# Mutating a nanobody against a SnoaL-like domain-containing protein

The nanobody covers a largely helical surface of its target, a SnoaL-like domain-containing protein. Nonpolar side chains lie among charged ones there, and the site extends onto neighboring loops and strands.

Target: MASQNIEAIRACYAGFRDRDVEGILSGMHPDVEWVHPDGMAKYGLGGTKLGHAGIKEFLAHVPTVLGGMKLSPQEFIEQGDRVIVLGTREVTSRTGTTATLNFVHSWTMRDGRATRMEDIFDTVAFHELIES

Starting nanobody: QVQLVETGGGLVQPGGSLRLSCAASGFIFSNYVIGWARQVPGKGLEWVSYIYDPDTIYYQDSVKGRFTISRDNAKSTVYLQMNSLKPEDTAVYYCATVDPLLDPDGNNESWGQGTQVTVSS

A model of the two together, with the target as the first chain:
Amino acid sequence: MASQNIEAIRACYAGFRDRDVEGILSGMHPDVEWVHPDGMAKYGLGGTKLGHAGIKEFLAHVPTVLGGMKLSPQEFIEQGDRVIVLGTREVTSRTGTTATLNFVHSWTMRDGRATRMEDIFDTVAFHELIES
Amino acid sequence: QVQLVETGGGLVQPGGSLRLSCAASGFIFSNYVIGWARQVPGKGLEWVSYIYDPDTIYYQDSVKGRFTISRDNAKSTVYLQMNSLKPEDTAVYYCATVDPLLDPDGNNESWGQGTQVTVSS
Repeated sequence: MASQNIEAIRACYAGFRDRDVEGILSGMHPDVEWVHPDGMAKYGLGGTKLGHAGIKEFLAHVPTVLGGMKLSPQEFIEQGDRVIVLGTREVTSRTGTTATLNFVHSWTMRDGRATRMEDIFDTVAFHELIES
Repeated sequence: QVQLVETGGGLVQPGGSLRLSCAASGFIFSNYVIGWARQVPGKGLEWVSYIYDPDTIYYQDSVKGRFTISRDNAKSTVYLQMNSLKPEDTAVYYCATVDPLLDPDGNNESWGQGTQVTVSS
């Protein structure tokens, strides 16, 4: 049986798969921090976005940079209120080039909802894909 | 079937105003980013403005303060109020939708037929 935190995080990934933005947001605390590496700032996708509005801003901007993404979370490592998810994503540039890239999502949970998600990855590989 | 129908284009003098409308059907309107791109002669297609919700709006720098985007989800319609028009705003304006969650296997964008805006003395 999965823990409450792992079940909530799996539901968030299912929301990405099922194209259910409201389902994704329901797993997030209203003050959630949505964090991406500063190396993505060139594309308007770096740094910290705050709350549900911040997540929506991020999601609305992604299609101006990328042509596709499919997340494949593979390992869930839980300790206390933290869950580390390792996986791969199939990422497609706006010109149609596809690469499989690794990701790490660092989740912080409270009362079954996320207070922080930090996306950790090789930004050089991501830049090379975007520019391809 | 997704349909996007633009209206409101035309000929206007510099400094004038136009209001573009885009009526949408065939999808769940509130789930999509929707907005306006334009094809300026001799340039590629460029985003002018898009809106997800009232708190999530983008404007290209060249139109900030002059153009205002809004959406009416009950009418499945997006509007672009264009004030203080300049000759460089002359373009074909396209209404477009984009799925913010991106599907690697699907078309994430749908486009209208376009409406001509001409700013000329």

Residues are numbered sequentially along each chain, not by an antibody scheme. All structures and binding effects here come from computation rather than measurement. Each variant is built on, and compared with, the best design so far, called the reference.

1. L101Y replaces a CDR3 leucine that rests against target Phe16, Arg19, Val21, Ile24 and Leu59. The predicted result is a loss of affinity. No reliable binding mode emerges, but a bulky ring with a hydroxyl may fit this mostly nonpolar patch poorly.

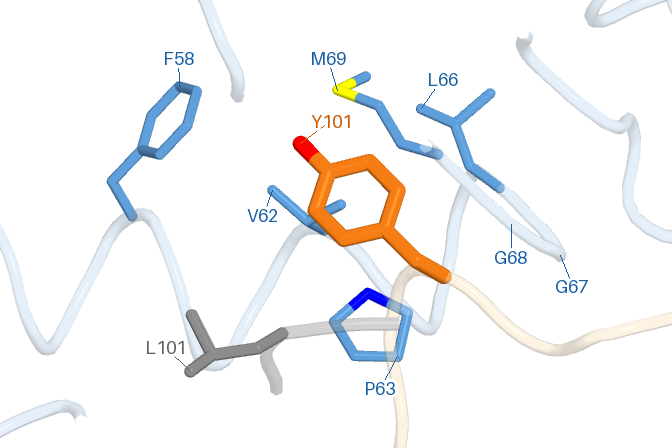
L101Y, laid onto the earlier pose near target Val62, Pro63 and Met69, with the old side chain gray, the new one orange and target residues blue. Here and below, any dashes link polar atoms that lie close in one sampled model; some don't hold up in repeat predictions, and the text doesn't count them.

2. L101W substitutes a larger aromatic for the same leucine. Predicted binding is impaired. The pose is again uncertain, and the indole may be the wrong shape for the space that leucine fills.

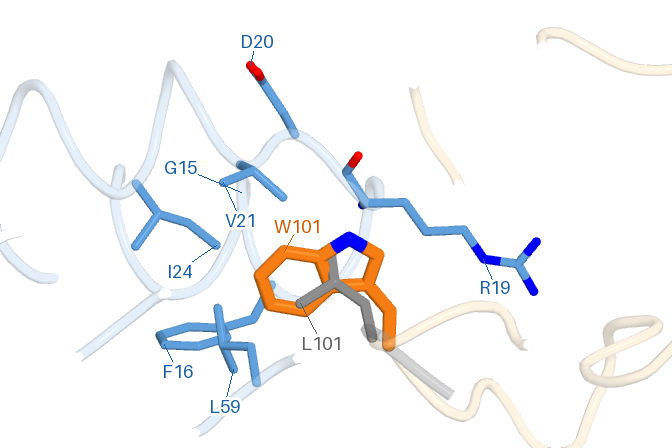
L101W with target Phe16, Arg19, Val21, Ile24 and Leu59.

3. Y50M+L101K changes that leucine along with CDR2 Tyr50, which touches target Ala60 and Thr64 and hydrogen-bonds to His61. The pair is computed to be unfavorable. With no trustworthy pose, a buried lysine charge and a lost hydrogen bond are both possible causes.

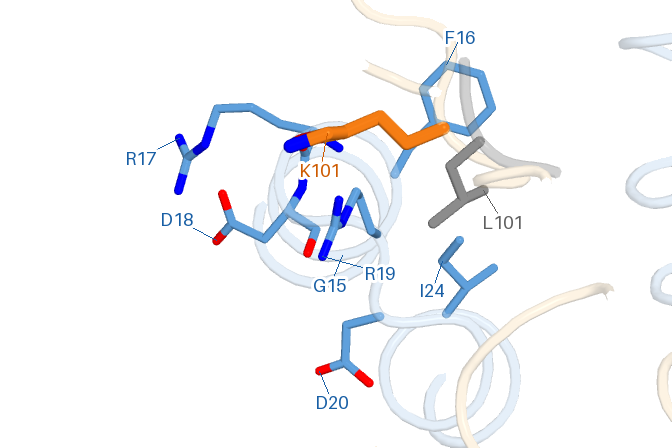
L101K with target Phe16, Arg19, Asp20 and Ile24.

4. L101T offers the leucine's patch a smaller, polar side chain. The mutation is predicted to make the nanobody bind worse. Its contacts cannot be assigned, though threonine probably supplies too little nonpolar surface. The starting design remains the reference.

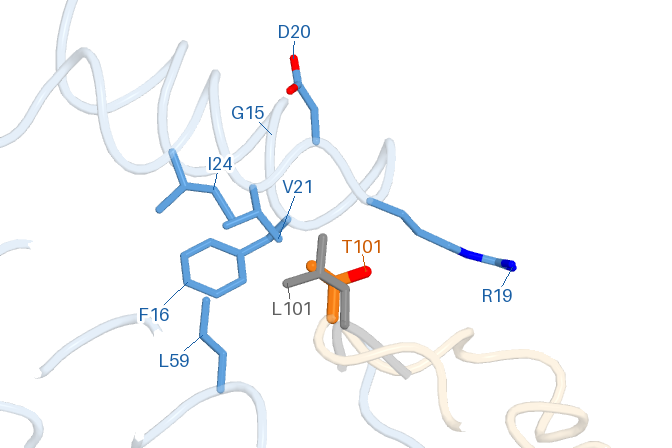
L101T with target Phe16, Val21, Ile24 and Leu59.

5. P100V replaces a CDR3 proline lying against target Leu59. The variant is predicted to outbind the reference and takes its place. Val100 touches both Leu59 and Ala60, and binder Leu102 gains a backbone hydrogen bond with target Met69. Binder Tyr50 loses its hydrogen bond, while Val33 and Thr56 ease away from target Ala60 and Glu57, respectively. Removing the proline ring may let the loop settle better.

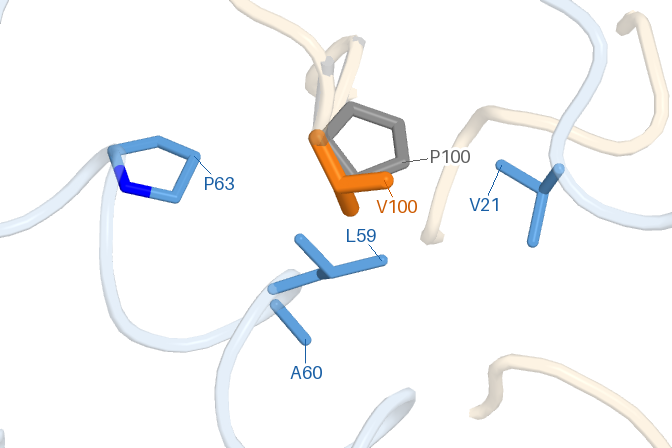
P100V with target Val21, Leu59, Ala60 and Pro63.

6. V33I lengthens a CDR1 valine that now only grazes target Ala60. The variant is expected to bind far less strongly. No dependable pose is found, and one possibility is that the extra carbon crowds the interface.

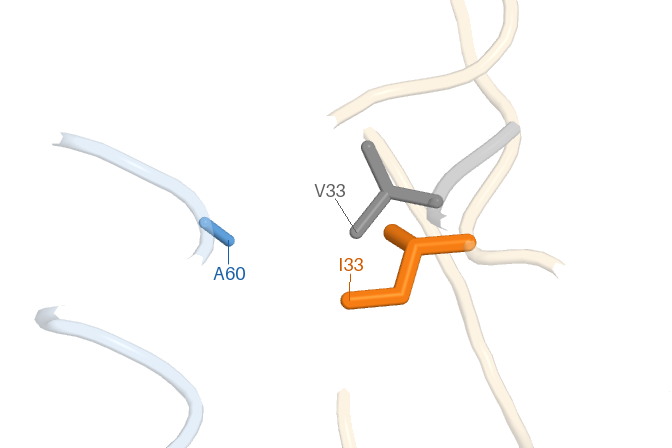
V33I, laid onto the earlier pose, with target Ala60.

7. Y52D+P104A alters CDR2 Tyr52, which contacts target Val21 and Lys56, and CDR3 Pro104, which contacts target Met69 and Lys70. A large loss of affinity is predicted. The variant cannot be placed with confidence. Both mutations remove rings that provided packing, so either could be responsible.

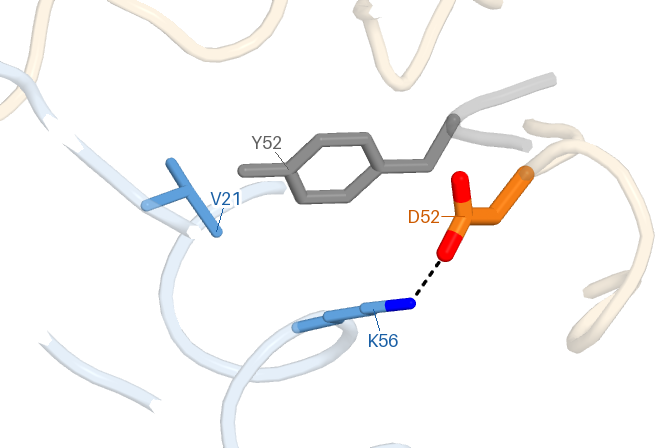
Y52D with target Val21 and Lys56.

8. T56K puts a positive charge on CDR2, where binder Thr56 touches the target's Lys56. Modelled binding is severely impaired. The pose is uncertain, but repulsion between the two lysines is a plausible cause.

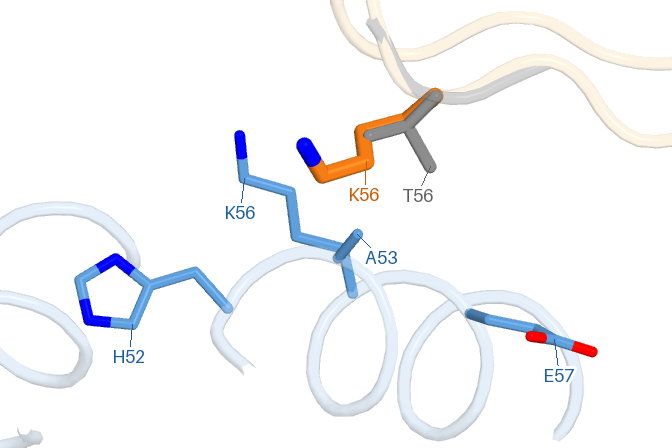
T56K, laid onto the earlier pose, with target Lys56 and Glu57.

9. V98W enlarges a CDR3 valine that touches target Pro63. The computed effect is favorable, and the variant becomes the reference. Trp98 spans target Pro63 and Thr64 and hydrogen-bonds to the Ala60 backbone. Binder Val33 regains target Ala60 and Tyr50 its bond to target His61, although binder Leu102 and Asn108 lose hydrogen bonds to the target backbone. The indole probably suits this spot because it combines a broad face with a hydrogen-bond donor.

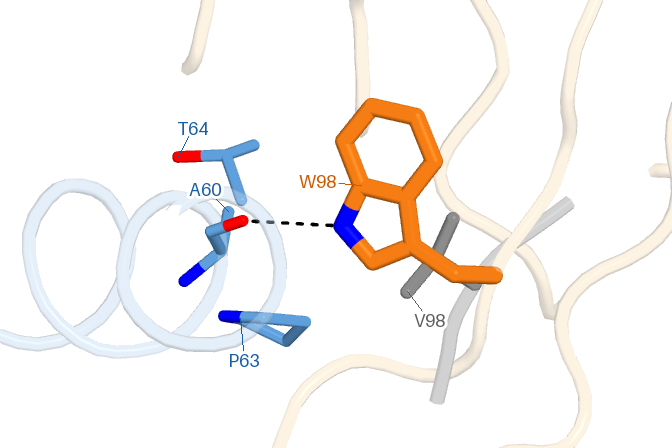
V98W with target Ala60, Pro63 and Thr64.

10. V33I is now made with Val33 resting against target Ala60. It is predicted to make the nanobody bind worse. Ile33 touches the same alanine and gains no partner, so the contacts alone do not explain the decline.

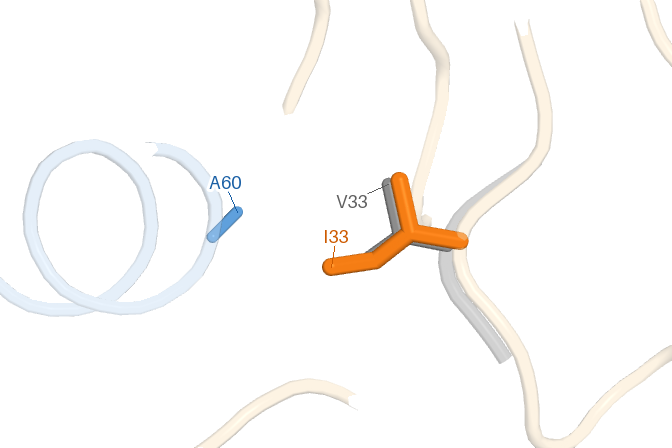
V33I with target Ala60.

11. Y52L exchanges the CDR2 ring lying on target Lys56 for an aliphatic side chain. The variant roughly matches the reference in predicted binding and is not kept. Leu52 still touches Lys56, while binder Val100 loses a contact it has with target Val21 in the reference. Nonpolar bulk may matter more at position 52 than aromaticity.

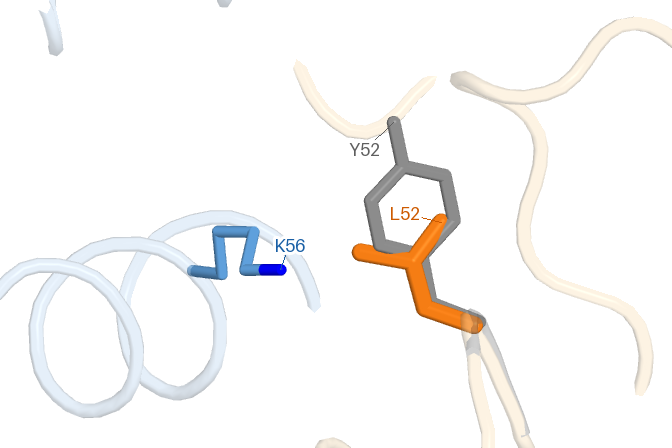
Y52L with target Lys56.

12. N107G removes the side chain of a CDR3 residue that just brushes target Gly67 and Arg94. The variant is expected to bind about as strongly, and Asn107 stays. Gly107 has no lasting contact. Binder Asn31 gains contacts with target Arg19 and Val21, and binder Leu102 with target Gly67, while Val100 again leaves Val21. The asparagine side chain seems to contribute little.

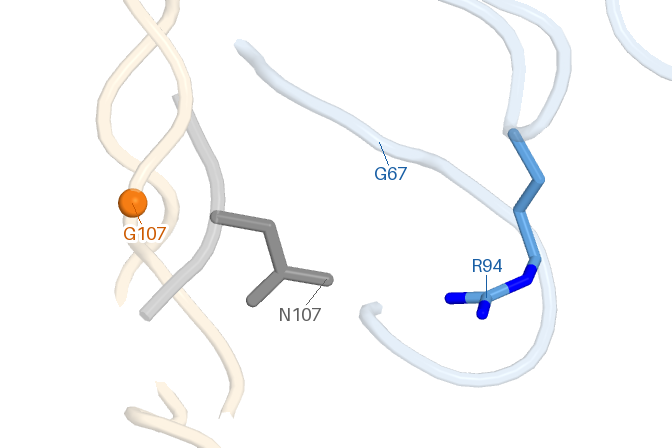
N107G with target Gly67 and Arg94.

13. P54E introduces an acid at a CDR2 position with no stable target contact. The prediction is near parity, so the reference stands. Glu54 finds no partner either, which probably explains the tolerance. The contact between binder Val100 and target Val21 lapses here too.

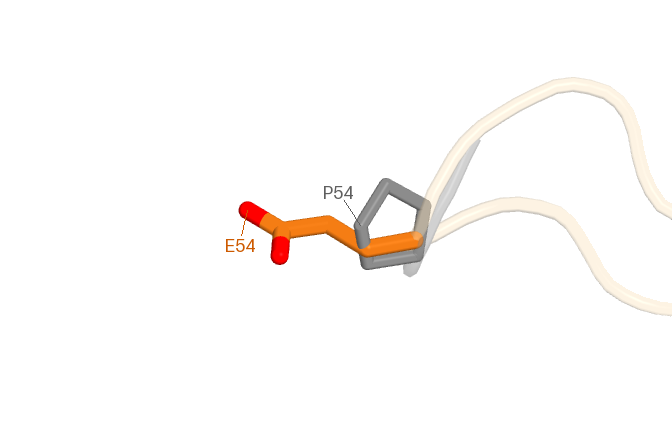
P54E, with no target residue close enough to draw.

14. F29S replaces a CDR1 phenylalanine that also lacks a persistent target contact. Predicted binding is improved, and the mutation is carried forward. Ser29 stays off the target, but nearby Asn31 gains a hydrogen bond to the backbone of target Arg19, while Val100 loses target Val21. An indirect effect on CDR1 shape is possible, although the same bond appears with N107G without a net gain.

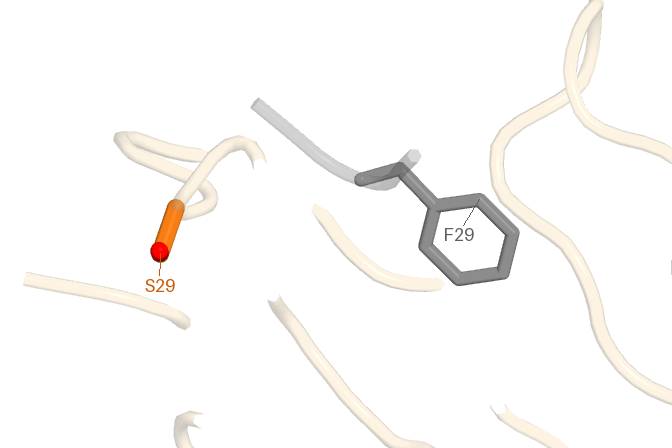
F29S, with the old binder laid onto the new pose and no target residue close enough to draw.

15. V33I is made in the Ser29 background, where Val33 still touches target Ala60. The computed effect is unfavorable. Ile33 keeps that contact, and the repeated losses suggest a size limit that the contacts do not reveal.

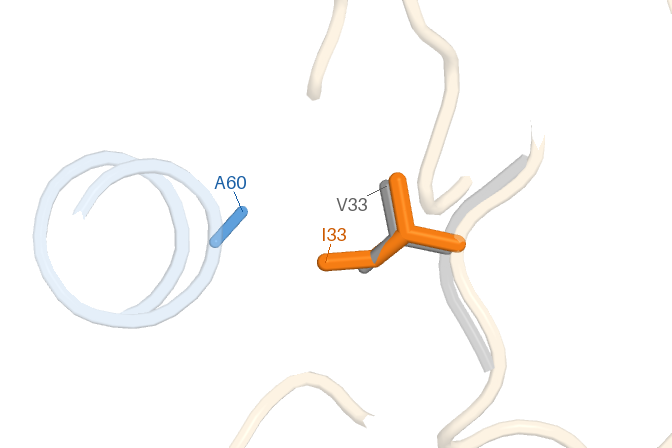
V33I beside target Ala60.

16. V100M+E109K changes two CDR3 residues: Val100, against target Leu59 and Ala60, and Glu109, salt-bridged to target Arg94. The pair is predicted to make the nanobody bind better, and both enter the reference. Met100 adds target Val21 to the valine's contacts, and Lys109 trades the salt bridge for a hydrogen bond to the backbone of target Pro63. Binder Asn31 also reaches Val21, while binder Tyr50 and Tyr58 lose packing against target His61. Methionine's reach and the new bond may each help, but their effects cannot be separated.

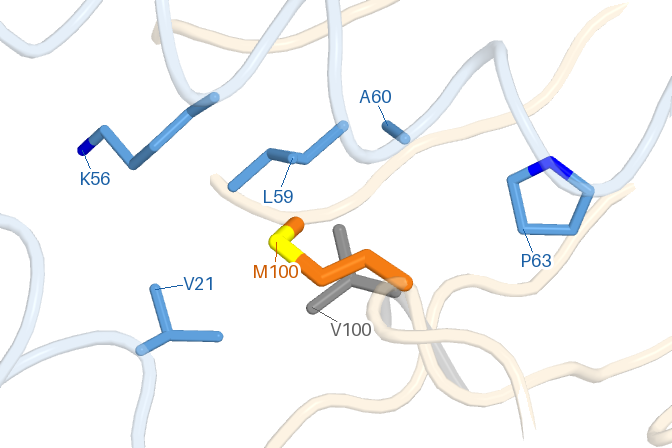
V100M with target Val21, Leu59 and Ala60.

17. M100I+L101W changes that methionine and the leucine on the target's Phe16 patch, whose backbone now also hydrogen-bonds to target Arg19. The variant is predicted to underperform the reference and is set aside. Binder Ile100 and Asn31 both lose target Val21. Trp101 bonds to the backbone of target Phe16 and reaches Val62 and Met69, but gives up Val21, Ile24 and the bond to Arg19. Uncovering Val21 may be the cost, though neither mutation can be blamed alone.

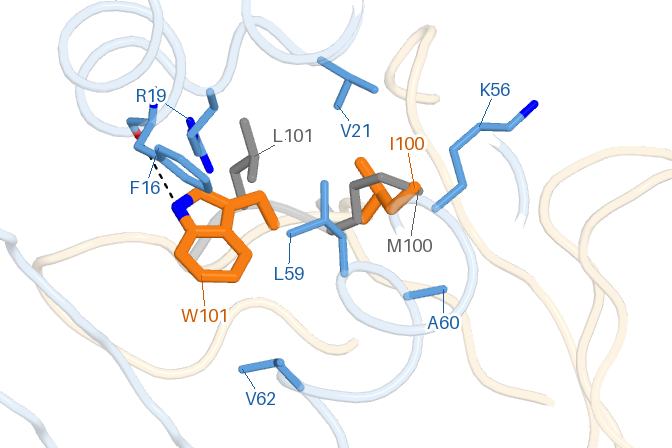
M100I+L101W with target Phe16, Arg19, Val21, Leu59, Ala60 and Val62.

The best design overall is variant 16, which differs from the start by F29S+V98W+P100M+E109K. It is predicted to bind far better than the starting nanobody, with a confidently modelled interface.

Final nanobody: QVQLVETGGGLVQPGGSLRLSCAASGFISSNYVIGWARQVPGKGLEWVSYIYDPDTIYYQDSVKGRFTISRDNAKSTVYLQMNSLKPEDTAVYYCATWDMLLDPDGNNKSWGQGTQVTVSS

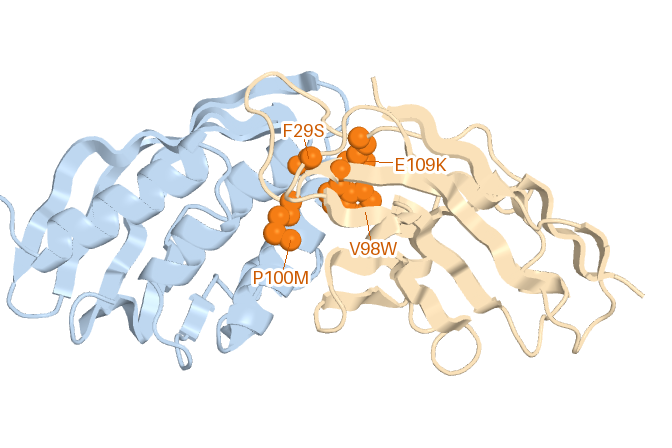
The final complex, with the target pale blue, the binder pale orange and side chains that differ from the start as orange spheres.

The predictions favor an interface carried mainly by CDR3. Leucine is preferred at binder position 101, against target Phe16, Val21, Ile24 and Leu59. Beside it belong a nonpolar side chain such as methionine at 100, and tryptophan at 98 over target Pro63 and Thr64. Binder Leu102 extends the packing toward target Met69, and Lys109 is supported only in company with Met100. Binder acids meet the target's positive charges, Asp99 and Asp103 at Arg19 and Asp53 at Lys56, although none is tested by mutation.

Outside CDR3, the predictions favor serine over phenylalanine at 29, valine at 33, and tyrosine or leucine at 52, with Tyr50 retained beside target His61. They argue against aromatic or small polar replacements at 101, probably lysine there too, isoleucine at 33, and a lysine at 56 facing the target's own.